# Nanobody designs against a Vespidae J domain-containing protein

The starting design was a nanobody modelled against a J domain-containing protein from wasps (Vespidae), possibly a single domain of it. All structures and outcomes here were computed, so binding was predicted and never measured.

Target: MDIYDYYNKLGCSMDSSYEDIKHAYYHRARQLHPDKTIGTEENTKEFQLLAEAWSILKDPDLRKKYDTECKQAELESNNIIVHATVHSHELQATNKKDVLSFPCRCGNYYKIDKEILEEKNCSIYVTCEEFVVEVLK

Starting nanobody: QVKLQESGGGLVQPGESLTLSCAVSVRSKEMMGFGWYRQAPGKQREMVASIADLDGHPYLDSVKGRFTVSRDNTKNTVKLQMNSLKPEDTAIYYCNAVRKYMHFQGMYWGQGTQVTVSS

Co-folded model of the target and the binder:
Amino acid sequence: MDIYDYYNKLGCSMDSSYEDIKHAYYHRARQLHPDKTIGTEENTKEFQLLAEAWSILKDPDLRKKYDTECKQAELESNNIIVHATVHSHELQATNKKDVLSFPCRCGNYYKIDKEILEEKNCSIYVTCEEFVVEVLK
Amino acid sequence: QVKLQESGGGLVQPGESLTLSCAVSVRSKEMMGFGWYRQAPGKQREMVASIADLDGHPYLDSVKGRFTVSRDNTKNTVKLQMNSLKPEDTAIYYCNAVRKYMHFQGMYWGQGTQVTVSS
């Protein structure tokens, strides 16, 4: 299944509101419902795929999990693997005034220059040994 | 700061061509990879073409043979040549770049340039 395939099936995006997704589903589902069409195998399969997409995207917890999985897959296609997220306000001061840190599960620390947090229109990923965090501003 | 600026979008007829350019504010030797993405209204953003160090130039299936991505390190630009344009190519096109520096990677996006192919 392609990355973001559920959104693509409904003609939506991960930024779409619940109501937009719901409207897209019901509009398309009326056109394809097996009880209301002279069914072909293709129409029945497409209806089932739309229903699958809606079953995931209508539930806020399932949608959040799906979005996380899609974001990770997209990053992996760019050779970026993310193991956790941290907000910039969770970063800790260090003995170097221009450097912040955050504990890594490996026992060492992620380190980032404060100057990097000021960059705009970017996503920031910091590596400690083998593990990577995304820093949310 | 790293800044990406797209240009070259516009309104064209089916079958016509456009060249998109992306000016990169840092020297291109500091960037690991570049790509072009597009997003039609209300749709999810999709990768159109990329320049990767290891994998050549992957393209979206629907644009293979019509679009060509290239970069000019001396002018610090990335280009997308779009031939045989179709109404389905209508979207905002974004330049994307990945920068690796020491212990961090940044994924940067431009503001986008509109391409409209009349139906």

Numbering runs sequentially along each chain, without an antibody scheme. CDR3 and the adjoining framework lay along a target strand, with binder H103, Q105, M107 and W109 making backbone hydrogen bonds to target T127, Y125, S123 and N121, respectively. Binder R99 and Y108 engaged target E119, while framework Y37 hydrogen-bonded to target N78 and framework Q44 met the target's C12–M14 loop. Each design was compared with the baseline, the best design up to that point.

## F104T

In CDR3, F104 rested against target I116 and V126. Threonine was predicted to impair binding, and the model could not place the variant reliably. This baseline may have needed the ring's hydrophobic bulk.

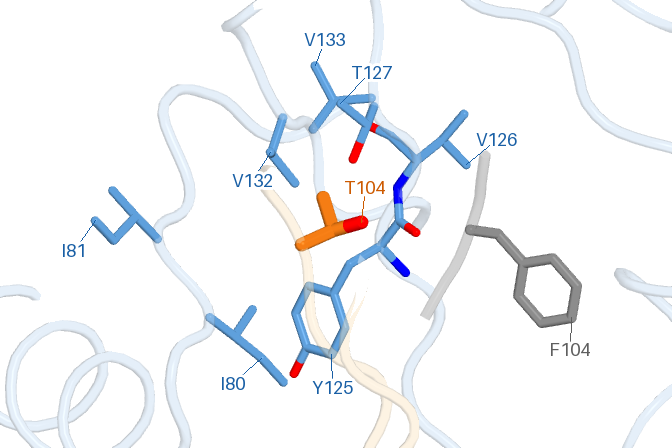
F104T on the baseline pose near target Y125, V126 and T127, with the old side chain gray, the new one orange and target residues blue. Dashes in these pictures mark polar contacts in a single prediction; the discussion ignores those that don't recur across predictions.

## E30Y

E30, in CDR1, had no lasting contact with the target. The design came out far behind in the prediction, with no dependable pose. The contacts offered no explanation.

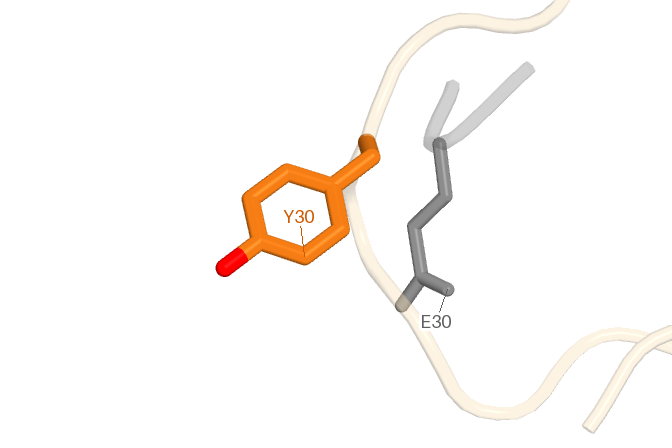
E30Y on the baseline pose, with no target residue close enough to draw.

## D53R

D53, in CDR2, also lacked a stable target contact. The calculation strongly disfavored arginine and left the placement uncertain. The change reversed a charge, but no contact accounted for the loss.

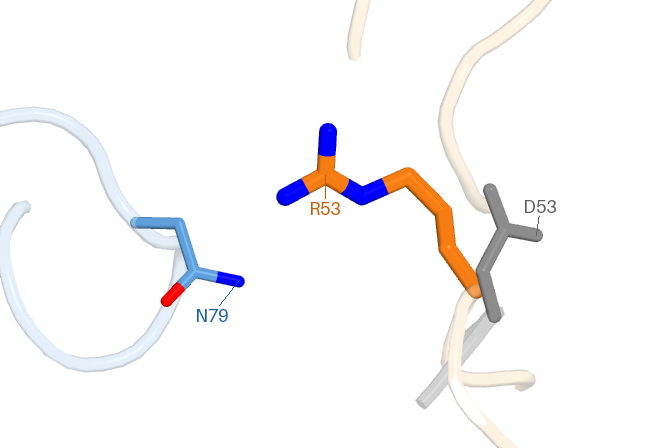
D53R on the baseline pose near target N79.

## Q105L

CDR3 residue Q105 paired its backbone with target Y125. Leucine brought a predicted loss and no trustworthy pose. It can make the same backbone bonds, so glutamine's polar side chain may have mattered too.

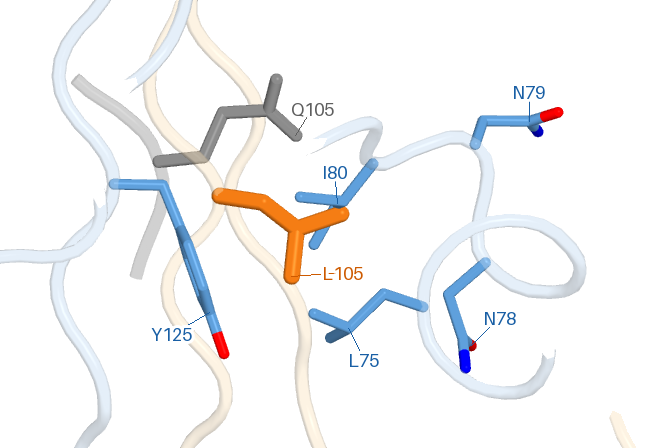
Q105L on the baseline pose near target N78, I80 and Y125.

## K100R

K100 sat in CDR3 without consistently touching the target. Arginine was predicted to impair binding severely, and the pose became uncertain. The charge was unchanged, and the contacts gave no reason.

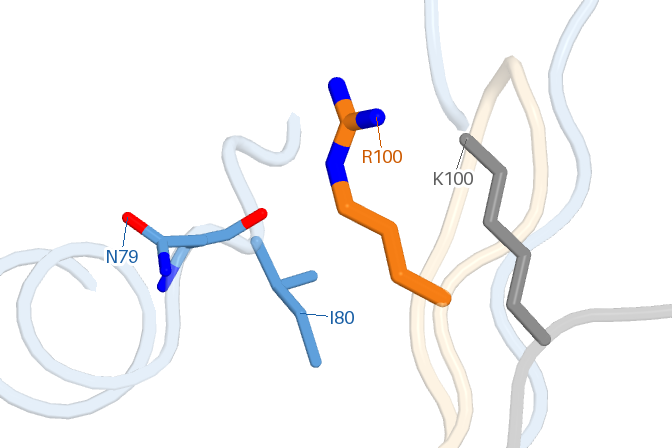
K100R on the baseline pose near target N79 and I80.

## D53R and H103N

D53 had no stable target contact, and H103 in CDR3 paired its backbone with target T127. Together, the changes came out ahead in the prediction and became the baseline.

N103 kept the pairing and added a hydrogen bond to the backbone of target K111, a job suited to its small amide. R53 grazed target S77, and binder Q1 picked up target K120. D53R's earlier loss hinted that asparagine helped, but H103N was never tried alone, so the gain belonged to the pair.

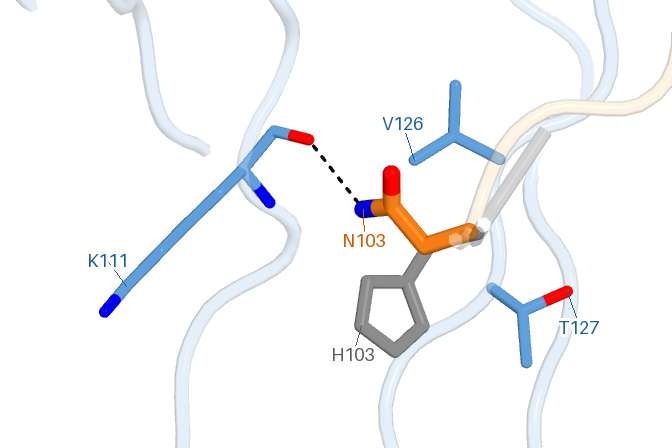
H103N beside target K111, V126 and T127.

## E30Y with R53 and N103 in place

E30 still made no regular target contact. Tyrosine gave a large predicted loss and no reliable placement, again unexplained by contacts.

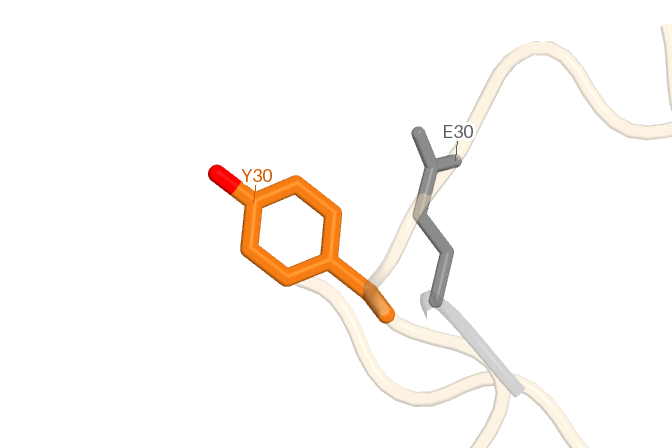
E30Y on the baseline pose, with no target residue within drawing range.

## R99T

In this baseline, CDR3 residue R99 had lost its starting salt bridge and held no persistent target contact. Threonine was favored by the calculation and was carried forward.

T99 made no lasting contact either, but binder K29 in CDR1 gained a salt bridge to target E119. Binder F104 traded target I124 for V126, and Q1 left target K120. Removing the long, positive arginine may have let K29 approach the acidic residue.

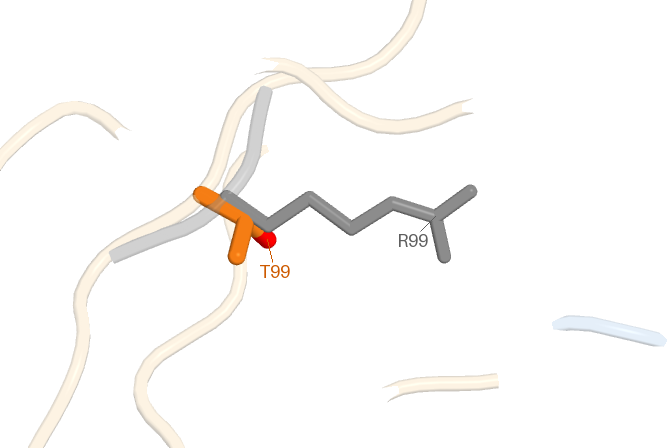
R99T, with no target residue close enough to draw.

## E30Y with T99 in place

E30, now next to a salt-bridging K29, remained without a stable target contact. The calculation heavily disfavored tyrosine. The nanobody sat differently, and Y30 found no steady partner, so any effect was probably indirect.

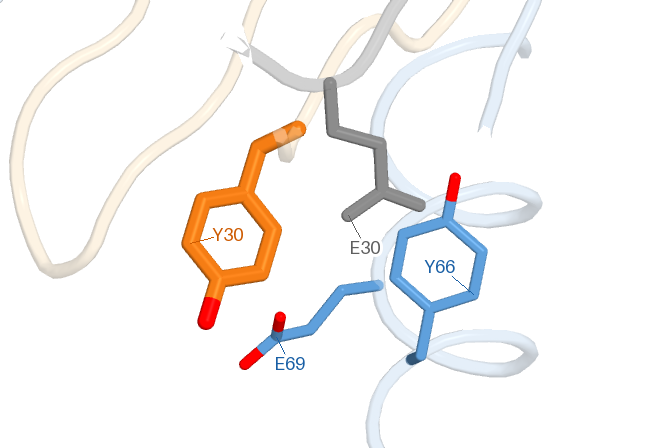
E30Y near target Y66 and E69, with the old binder laid onto the new pose.

## Q105Y and M107N

Q105 paired with the backbone of target Y125, while M107, also in CDR3, paired with target S123 and leaned on target N78. The design fell far behind in the prediction and could not be placed with confidence. A bulky ring at 105 or the loss of methionine's nonpolar surface could each have disturbed the strand.

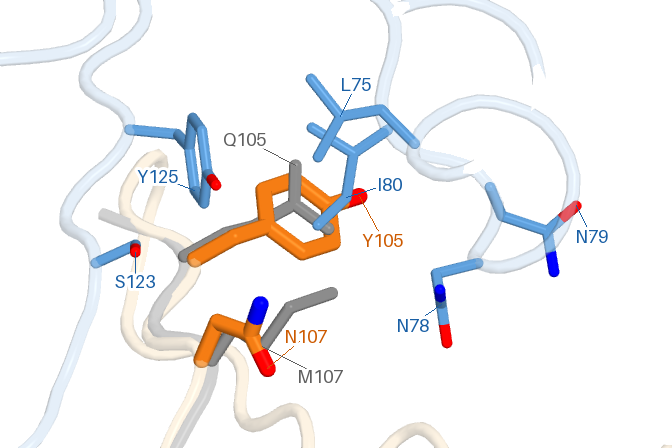
Q105Y and M107N on the baseline pose near target N78, S123 and Y125.

## M107R

M107 lay against target N78, with its backbone bonded to target S123. Arginine produced a large predicted loss and an uncertain pose. Like asparagine, it probably suited a spot beside target L75 and I80 less well than nonpolar methionine.

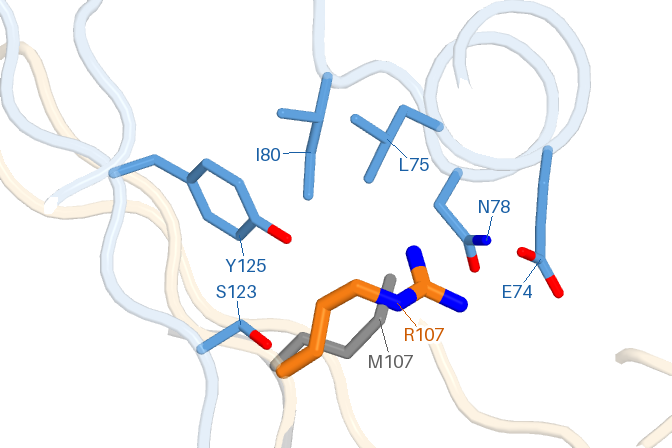
M107R on the baseline pose near target L75, N78 and I80.

## V98S and N103R

V98, in CDR3, touched target N78, and N103 hydrogen-bonded to the backbones of target K111 and T127. The combination was strongly disfavored by the calculation, which found no convincing pose. Serine removed nonpolar surface and arginine added bulk and charge, so either could have been responsible.

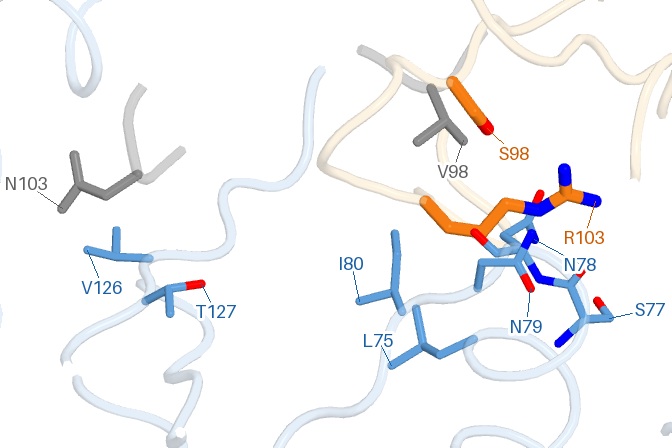
V98S and N103R on the baseline pose near target N78, I80 and T127.

## N103D

N103 linked to the backbones of target K111 and T127. Aspartate was predicted to impair binding greatly, leaving the pose unresolved. It matches asparagine in size but is charged and lacks a side-chain hydrogen-bond donor, which likely made it a poor partner for backbone carbonyls.

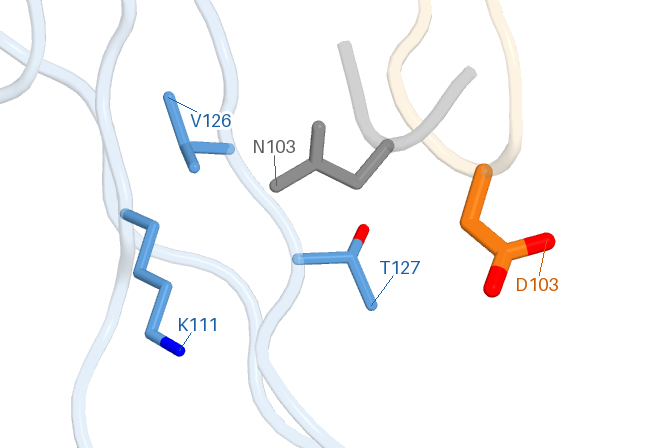
N103D on the baseline pose near target K111, V126 and T127.

## F104D

F104 now nestled against target I112, D113, I116 and V126. Aspartate came out far behind in the prediction, without a reliable pose. A negative charge among hydrophobic residues and next to target D113 was probably costly.

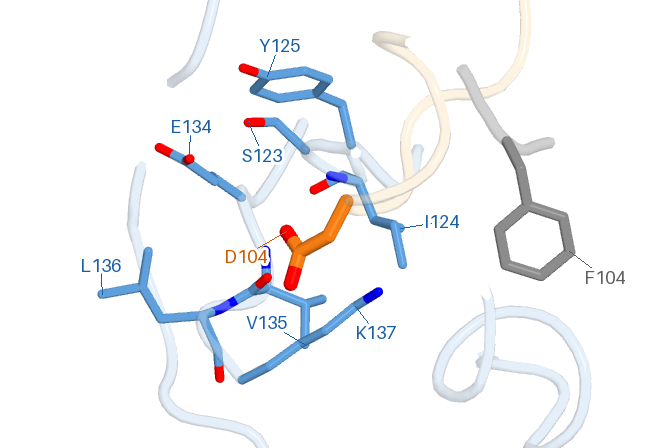
F104D on the baseline pose near target S123, I124 and Y125.

## F104T with R53, T99 and N103 in place

F104 covered the same target patch of I112, D113, I116 and V126. This time threonine was predicted to improve binding, and it joined the baseline.

T104 only brushed target I116, I124, Y125 and V126. Threonine is uncharged and favors strand conformations, so it may have supported the backbone pairing once the other changes made the ring dispensable. The contacts alone did not explain the reversal from the starting design.

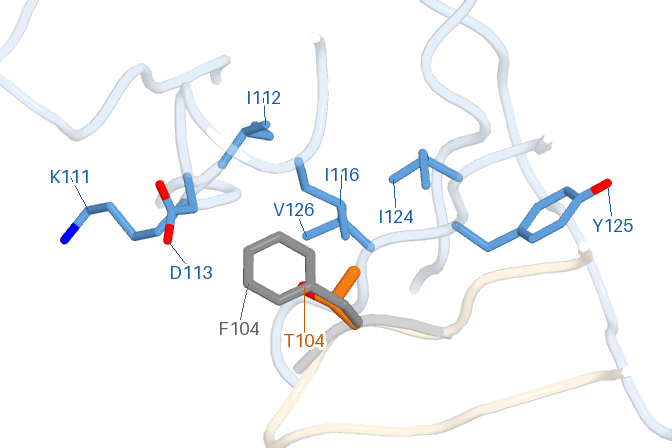
F104T beside target I116, I124, Y125 and V126.

## E30Y and Y101R

Neither E30 in CDR1 nor Y101 in CDR3 had a lasting target contact. The outcome was a large predicted loss. In an altered pose, Y30 met target D2 and R101 formed salt bridges with target D113 and E115. These evidently did not make up for the rearrangement, though the part played by Y101R was not isolated.

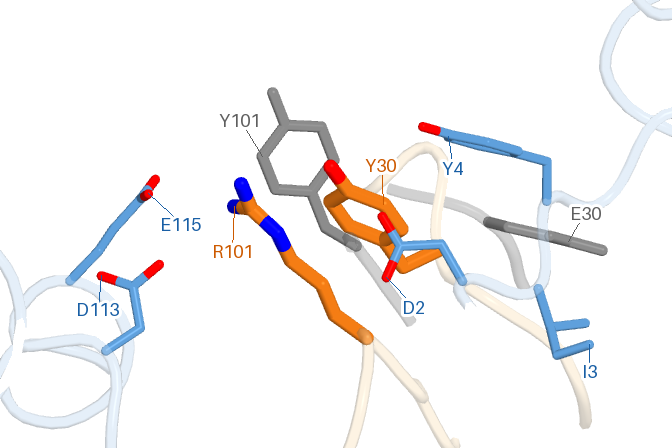
E30Y and Y101R near target D2, D113 and E115, with the old binder laid onto the new pose.

## G106I

G106, within the paired stretch of CDR3, lightly touched target S123 and I124. Isoleucine was disfavored by the calculation. It pressed against target I116 and C122 in a different pose, suggesting that the original arrangement had little room for a branched side chain.

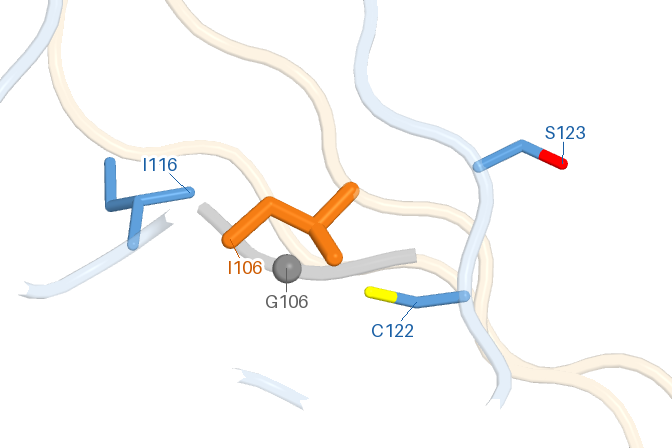
G106I near target I116, C122 and S123, with the old binder laid onto the new pose.

## The final design

The best design carried D53R, R99T, H103N and F104T. It came out far ahead of the start in the prediction, with a moderately confident interface.

Final nanobody: QVKLQESGGGLVQPGESLTLSCAVSVRSKEMMGFGWYRQAPGKQREMVASIARLDGHPYLDSVKGRFTVSRDNTKNTVKLQMNSLKPEDTAIYYCNAVTKYMNTQGMYWGQGTQVTVSS

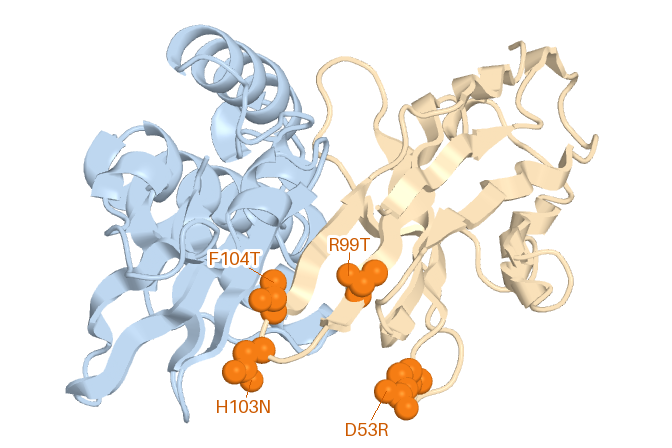
The final complex, with the target pale blue, the binder pale orange and the changed side chains as orange spheres.

## What the predictions favored

The predictions favored keeping the backbones of binder residues 103, 105, 107 and 109 paired with the target strand from T127 to N121. Along it they preferred a small neutral amide at 103, glutamine at 105, glycine at 106 and nonpolar methionine at 107, against target L75 and N78. Position 104 did better with uncharged threonine than with phenylalanine only after the other changes were in place, and R53 helped only as part of a pair with N103.

Around the strand, the favored design had a positive K29 and an aromatic Y108 at target E119, a short threonine at 99, and nonpolar V98 against target N78 and I80. In the framework, Y37 hydrogen-bonded to target N78, Q44 held the target's C12–M14 loop and R45 formed a salt bridge with target E74, although no framework position was varied.

The calculation disfavored aspartate at 103 or 104, arginine at 100 or 107, leucine at 105, isoleucine at 106 and tyrosine at 30 in every background tried. New contacts that came with a different pose brought no predicted gain.